Substitutions in a nanobody designed against YgiN

The target is quinol monooxygenase YgiN from Alphaproteobacteria: MLILMGHITLAPSDVAEFLADTRDFVANTRKLDGCLFYSIAMDDQASGRVLTVERWKDQDALTAHTQRPEMAEVMGKWMGTIKMDIQKYDASNERDLTN

The starting nanobody, numbered sequentially along its chain, is the first baseline: DVQLVESGGGLVQAGGSLRLSCAASGFTLSDYDVYWGRQAPGKGREWVSGILFGGGVIAYASSVKGRFTISRDNAKNTLYLQMNNLKPEDTALYYCARQERRNGLTYEYWGQGTQVTVSS

Predicted complex (target, then binder):
Amino acid sequence: MLILMGHITLAPSDVAEFLADTRDFVANTRKLDGCLFYSIAMDDQASGRVLTVERWKDQDALTAHTQRPEMAEVMGKWMGTIKMDIQKYDASNERDLTN
Amino acid sequence: DVQLVESGGGLVQAGGSLRLSCAASGFTLSDYDVYWGRQAPGKGREWVSGILFGGGVIAYASSVKGRFTISRDNAKNTLYLQMNNLKPEDTALYYCARQERRNGLTYEYWGQGTQVTVSS
Repeated sequence: MLILMGHITLAPSDVAEFLADTRDFVANTRKLDGCLFYSIAMDDQASGRVLTVERWKDQDALTAHTQRPEMAEVMGKWMGTIKMDIQKYDASNERDLTN
Repeated sequence: DVQLVESGGGLVQAGGSLRLSCAASGFTLSDYDVYWGRQAPGKGREWVSGILFGGGVIAYASSVKGRFTISRDNAKNTLYLQMNNLKPEDTALYYCARQERRNGLTYEYWGQGTQVTVSS
């Protein structure tokens, strides 16, 4: 299982448009078989900081997600504007919070 | 030593084509996020096109989509930009860049650039 988490930072004035532009992308991503968790959410408006957290079944699922036409379109619009600080981790031994 | 050397710029009439090359040395091009950027006189840097996430994503700025094609030859360690249907507003210094993320920090390395001038 893969966990991705970190921040996307951009000009504060662009945050609302970025979140709006990615809303359907997030909804569609959550429907993918290998997507276990996917969220892009406001962290701090004043600094233009957006939180992202993802869980993927395996690398093949993550790779298939990155190859979607929708990913290329989002990156084509936003890659010149955003700074990404996101790391990927291997995770195992998932348990309920109380176990 | 990390180097990025751009070539293939020049003067071309509107509607014409050019192919830019970026020869990389001191690192393996396919191990990094790489992109073309440009800077017109008196303007800030503009992101043009990139090969991202280990080569899984090829993306274009909306101003060049459908006209420009980014590609990579791993055997030659070289990044390319095929530019078709060139317009006067494409006039800029074109540079290739490498991004590396390390401990939450982003490091960028740029080449010197190659000039593209599109006459009307």

All structures and binding outcomes here are computed predictions, not measurements.

What happens when the nanobody takes A to L at position 59 and R to W at position 101? It is predicted to bind worse. In the baseline, A59 in CDR2 rests against target M75, while R101 in CDR3 hydrogen-bonds to the backbone of target M84. The variant cannot be placed reliably, so crowding or loss of that bond are only possible explanations.

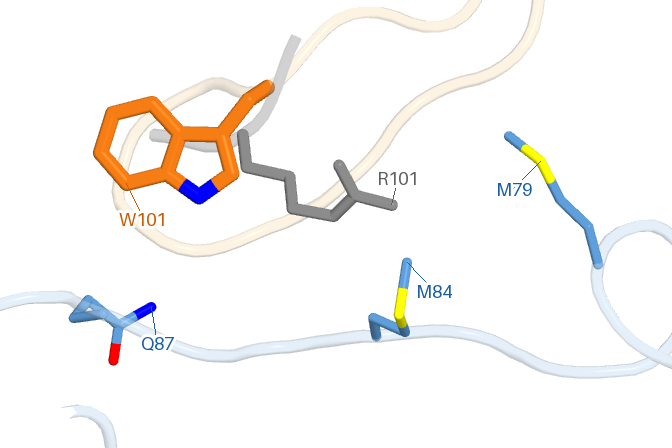
R to W at position 101, with the old side chain gray, the new one orange, and target M79, M84 and Q87 blue. These views use one predicted model apiece and draw its polar contacts as dashes; the text counts only contacts that most of the models share.

How does CDR2 respond to V to F at position 57 with I to W at position 58? The modelled interaction gets weaker. V57 normally fits against target T66, M71 and A72, and I58 just grazes A72. Aromatic rings may be too bulky for this helical surface, although their placement is uncertain.

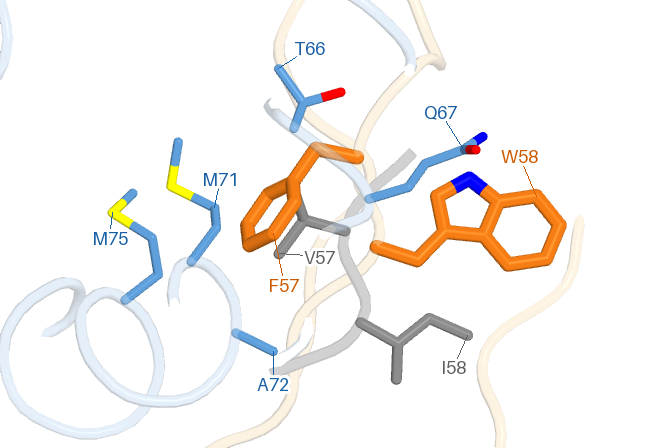
V to F at position 57 and I to W at position 58, near target T66, M71 and A72.

What about L to Y at position 52 with V to Y at position 57? Predicted binding is far worse, and no dependable pose emerges. The baseline's L52, in CDR2, lies against target M75 and M79. Both substitutions put a large ring with a polar hydroxyl where an aliphatic side chain meets methionine, which may spoil the fit.

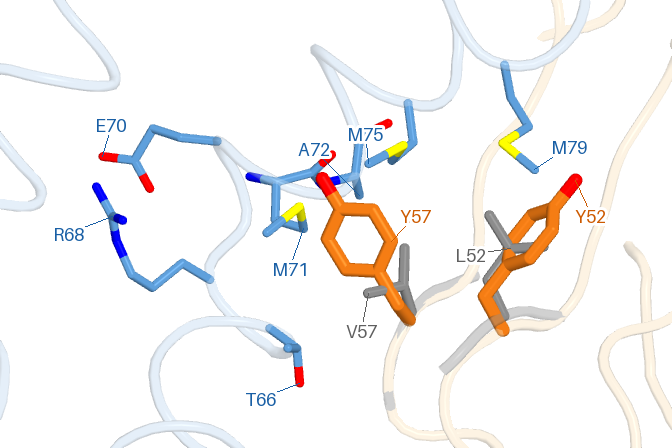
L to Y at position 52 and V to Y at position 57, overlaid on the baseline pose beside target M71, M75 and M79.

Does R to K at position 101 make a difference? Predicted binding stays about the same, and the baseline keeps arginine. Lysine preserves the positive charge and the hydrogen bond to the target's M84 backbone, while its packing moves from M84 to D85. The two long, basic side chains seem to do similar work.

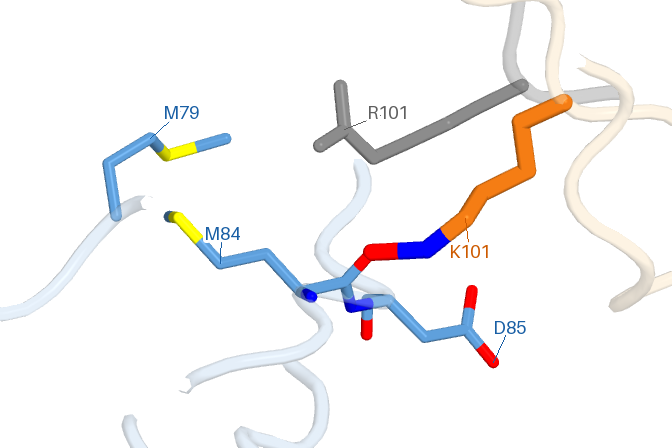
R to K at position 101, with target M79, M84 and D85.

What follows from F to Y at position 53 and V to A at position 57? The modelled interaction gets much weaker. F53 in CDR2 ordinarily nestles among target T66, M75 and M84. A hydroxyl may be costly to bury there, and alanine offers less surface than valine, but without a trustworthy pose neither explanation can be confirmed.

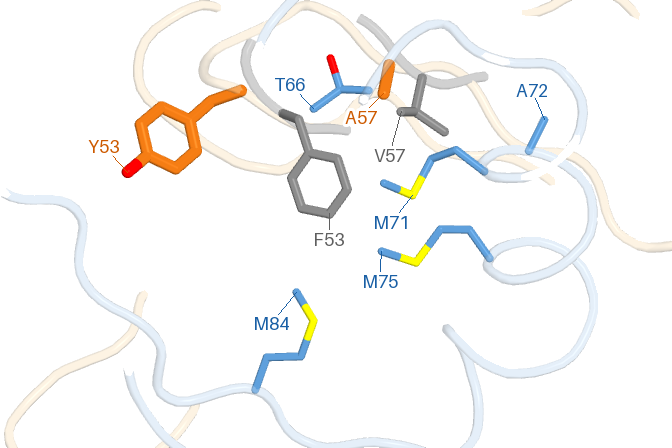
F to Y at position 53 and V to A at position 57, with target T66, A72, M75 and M84.

How does A to W at position 59 fare alongside Q to M at position 99? This variant is predicted to bind worse. Tryptophan may need more room than A59 has beside target M75, whereas Q99 in CDR3 only brushes target M79 to begin with. The new arrangement is uncertain, and either substitution could contribute.

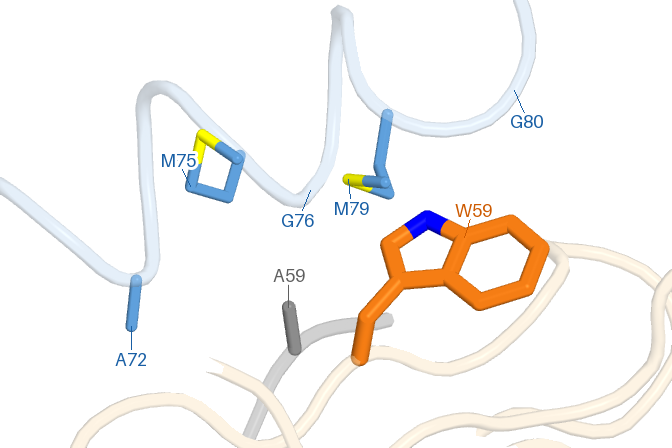
A to W at position 59, with target A72, M75, G76 and M79.

And A to Y at position 59 with T to L at position 106? The prediction is again for worse binding. T106 in CDR3 has only a marginal contact with target M84 to lose, while tyrosine adds bulk where A59 meets target M75. Crowding is plausible, though there is no reliable pose to show it.

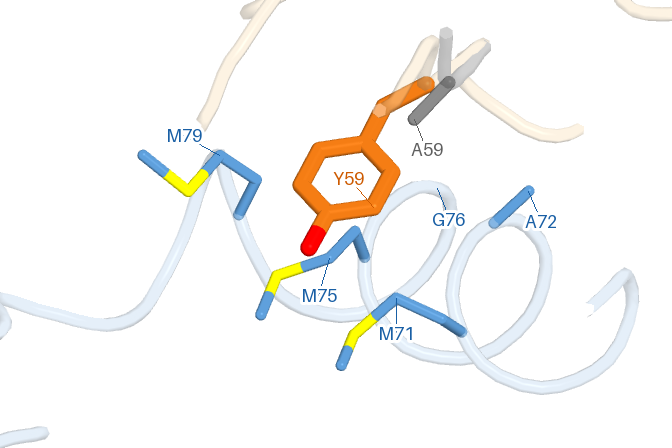
A to Y at position 59, overlaid on the baseline pose near target A72, M75 and G76.

What does G to K at position 104 do? It leaves the modelled interaction essentially unchanged, so glycine stays. This CDR3 position hardly reaches target D85 in the baseline, and lysine extends to lie against it. Despite their opposite charges, the added contact brings no clear predicted gain.

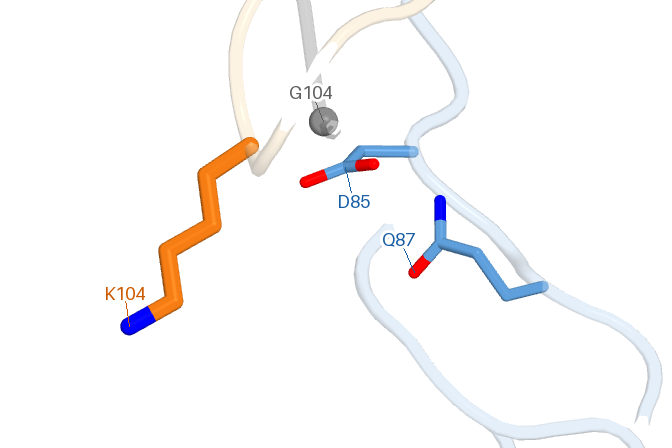
G to K at position 104, with target D85 and Q87.

What if V to F at position 57 comes with A to F at position 59? The modelled interaction weakens, and the variant's placement is unresolved. The original small side chains sit close to the target's helices, V57 by T66, M71 and A72, and A59 by M75. Rings could keep CDR2 from approaching as closely.

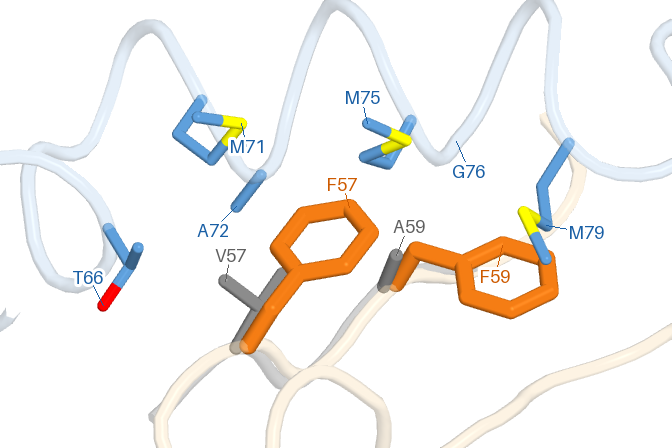
V to F at position 57 and A to F at position 59, overlaid on the baseline pose by target M71, A72 and M75.

How do Q to W at position 99 and G to R at position 104 affect the design? It is predicted to bind worse. The original residues only skim target M79 and D85, respectively, and the variant has no credible pose, so the contacts do not explain the decline.

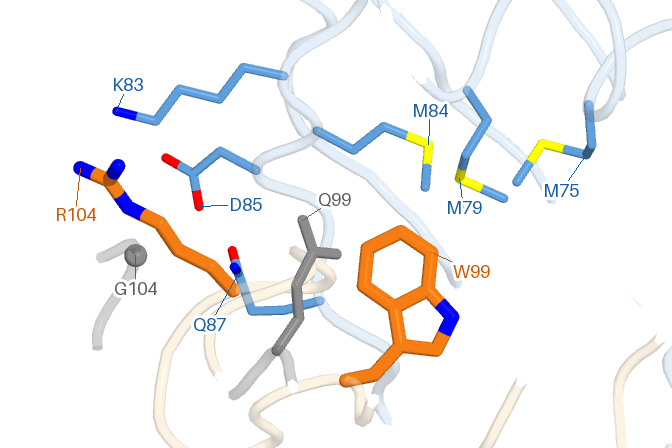
Q to W at position 99 and G to R at position 104, with target M79, M84 and D85.

What does A to L at position 59 do alone? The modelled interaction gets weaker, so this substitution is enough to cause a loss. Leucine is hydrophobic, like the target M75 that alanine touches, which points to size or shape as the trouble. That remains an inference because the variant's pose is uncertain.

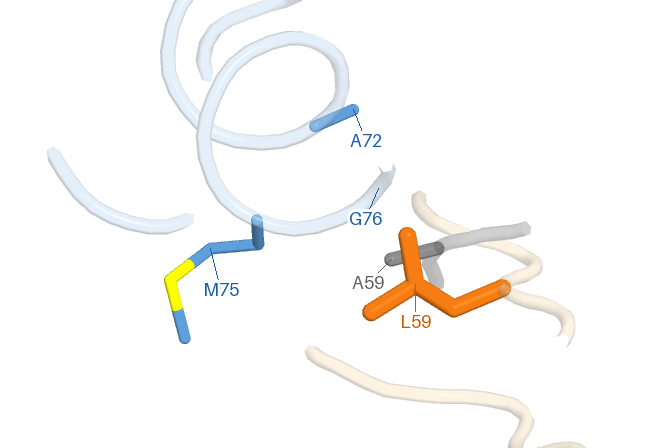
A to L at position 59, with target A72, M75 and G76.

What is the effect of F to M at position 53? Predicted binding gets worse. Methionine keeps the nonpolar character but gives up the flat, rigid ring that meets target T66, M75 and M84. Its own contacts cannot be assigned, but the result suggests that hydrophobicity alone is insufficient here.

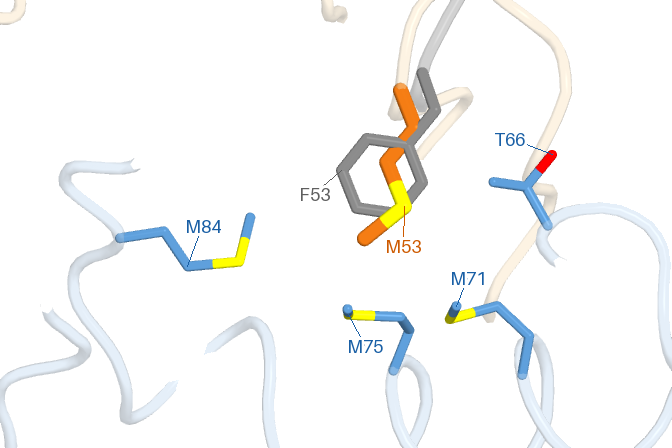
F to M at position 53, overlaid on the baseline pose among target T66, M71, M75 and M84.

How does CDR3 take Q to E at position 99 with T to F at position 106? The variant is predicted to bind better and becomes the baseline. E99 remains at the fringe of target M79, but F106 trades threonine's faint contact with target M84 for packing against K83. A ring can cover the hydrocarbon stretch of a lysine, which may explain the gain, although the substitutions are not tested separately.

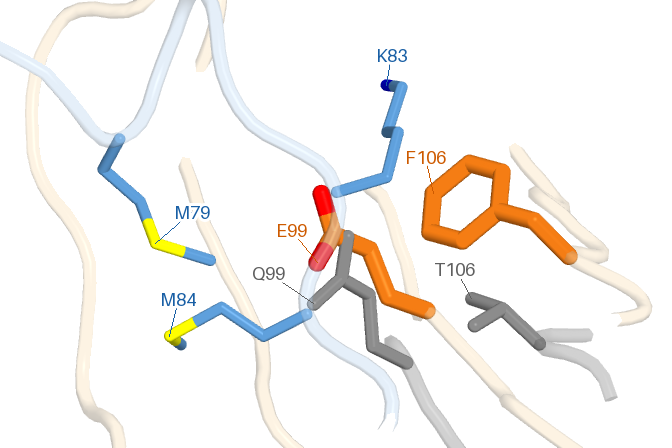
Q to E at position 99 and T to F at position 106, with target M79, K83 and M84.

What comes of F to R at position 53? The modelled interaction becomes far weaker, with no reliable placement. In the current baseline, F53 is surrounded by target T66, M71, M75 and M84. This largely nonpolar patch probably offers little to compensate for burying arginine's charge.

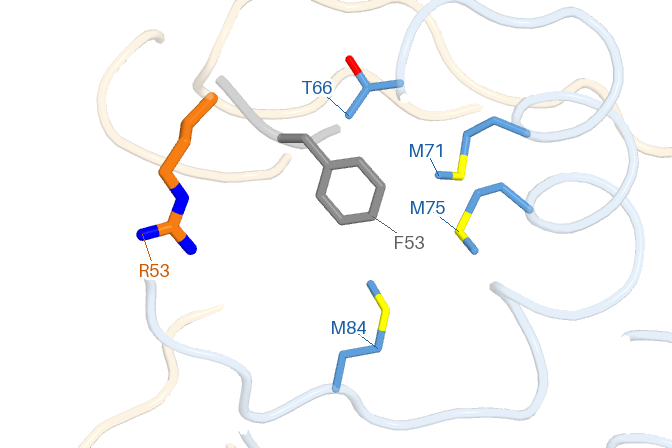
F to R at position 53, overlaid on the baseline pose among target T66, M71, M75 and M84.

Where does L to Y at position 52 with G to K at position 104 lead? Binding is predicted to be worse. Y52 still meets target M75 and M79, and K104, like glycine, scarcely reaches target D85, so the contacts give no clear reason. Since the lysine was neutral on the earlier baseline, a poorer match between tyrosine and the methionines is the likelier cause.

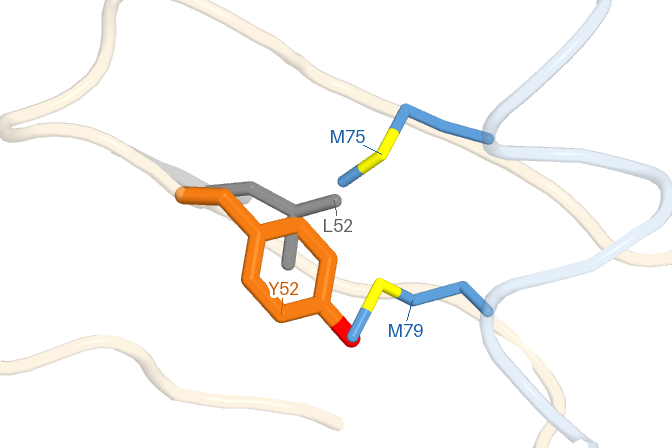
L to Y at position 52, with target M75 and M79.

What about R to M at position 101 with G to H at position 104? The modelled interaction gets much stronger, and both substitutions enter the baseline. M101 gives up arginine's hydrogen bond to the target's M84 backbone and settles against target D85, while H104 both touches D85 and hydrogen-bonds to it. Close packing beside a well-placed polar partner may suit this aspartate, but the credit belongs to the pair.

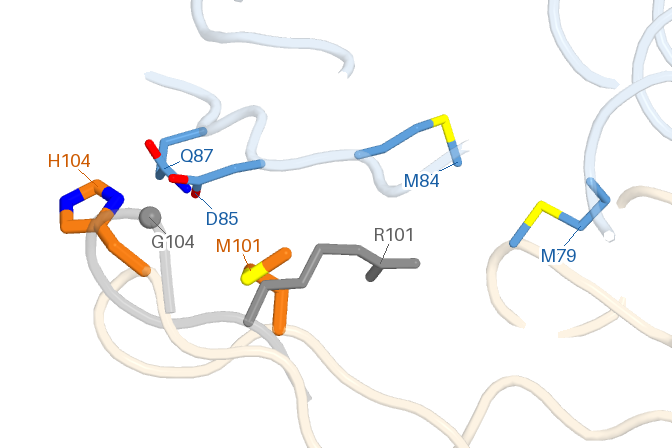
R to M at position 101 and G to H at position 104, with target M84, D85 and Q87.

Does G to L at position 56 change anything? The variant is predicted to bind better, and leucine is carried forward. Glycine in this part of CDR2 only grazes target T66 and Q67, whereas leucine lies against both and reaches T63. The added coverage of the helix appears to outweigh a contact lost between nanobody V57 and target M71.

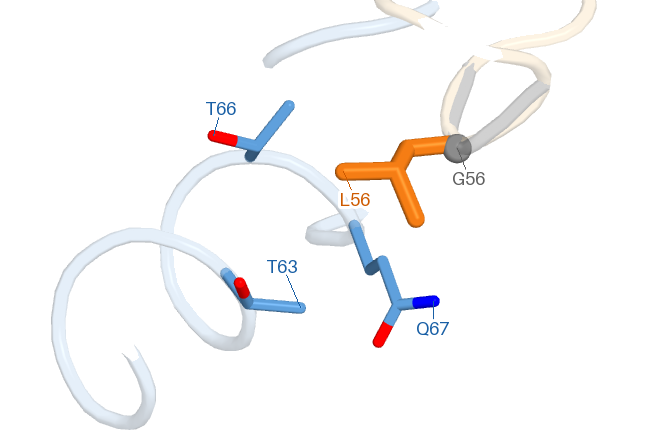
G to L at position 56, with target T63, T66 and Q67.

What happens with M to R at position 101 and F to Y at position 106? The modelled interaction weakens. R101 leaves target D85 and regains its hydrogen bond to the M84 backbone, while Y106 stays against target K83. Restoring that bond is therefore not enough. The cost could lie in the lost methionine packing, the added hydroxyl, or both.

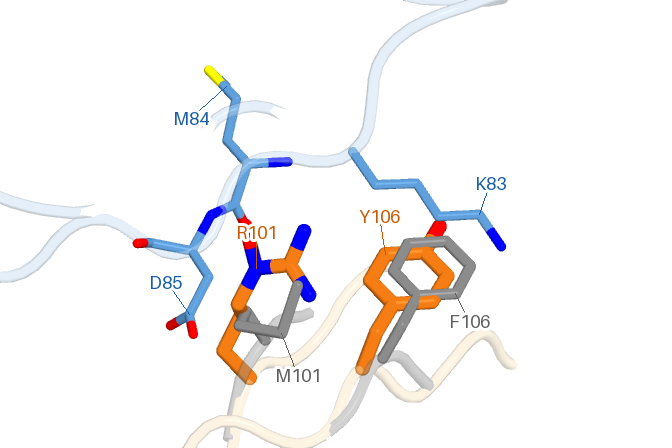
M to R at position 101 and F to Y at position 106, with target K83, M84 and D85.

How does A to I at position 59 fare with M to E at position 101? The variant is predicted to bind far worse. The nanobody shifts, with I59 keeping target A72 but exchanging M75 for G76 and M79. E101 finds no steady partner, perhaps because target D85 repels it. Nanobody N103 gains contact with target K83, but W47 loses target G80, F53 loses target M71, and H104 loses its hydrogen bond to D85.

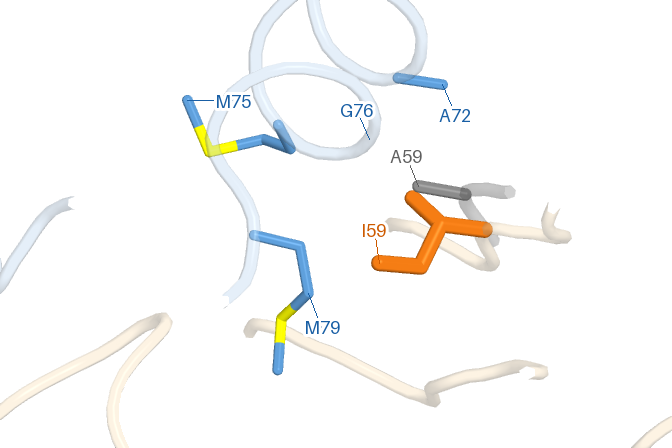
A to I at position 59, with target A72, M75, G76 and M79.

Which design comes out best overall? It is the baseline carrying L56, E99, M101, H104 and F106, which has a confidently modelled interface and is predicted to bind far better than the start.

Its sequence is: DVQLVESGGGLVQAGGSLRLSCAASGFTLSDYDVYWGRQAPGKGREWVSGILFGGLVIAYASSVKGRFTISRDNAKNTLYLQMNNLKPEDTALYYCAREEMRNHLFYEYWGQGTQVTVSS

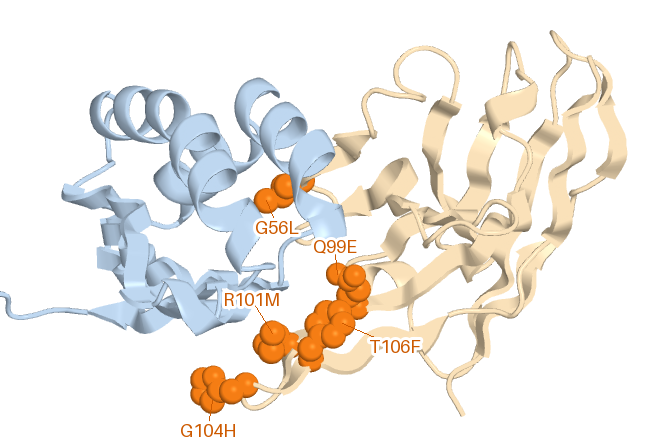
The whole final complex, with the target pale blue, the nanobody pale orange, and side chains that differ from the start as orange spheres.

What does this target want from a binder? On the target's methionine-rich helices, the predictions favor closely fitted nonpolar side chains. These are phenylalanine at nanobody position 53 among target T66, M71, M75 and the strand residue M84, leucine at 52 against target M75 and M79, and leucine at 56 over target T63, T66 and Q67. The nanobody's compact V57 and A59 sit beside target A72, and its framework W47, never varied, covers target G76, M79 and G80.

Along the target's strand, the predictions favor methionine at 101 together with a hydrogen-bonding histidine at 104 against target D85, and phenylalanine at 106 against target K83, accompanied by glutamate at 99. They disfavor enlarging position 59 or replacing the ring at 53 with a flexible or charged chain. Tyrosine at 52, 53 or 106, rings or alanine at 57, and glutamate at 101 also look best avoided, though that evidence comes only from paired substitutions.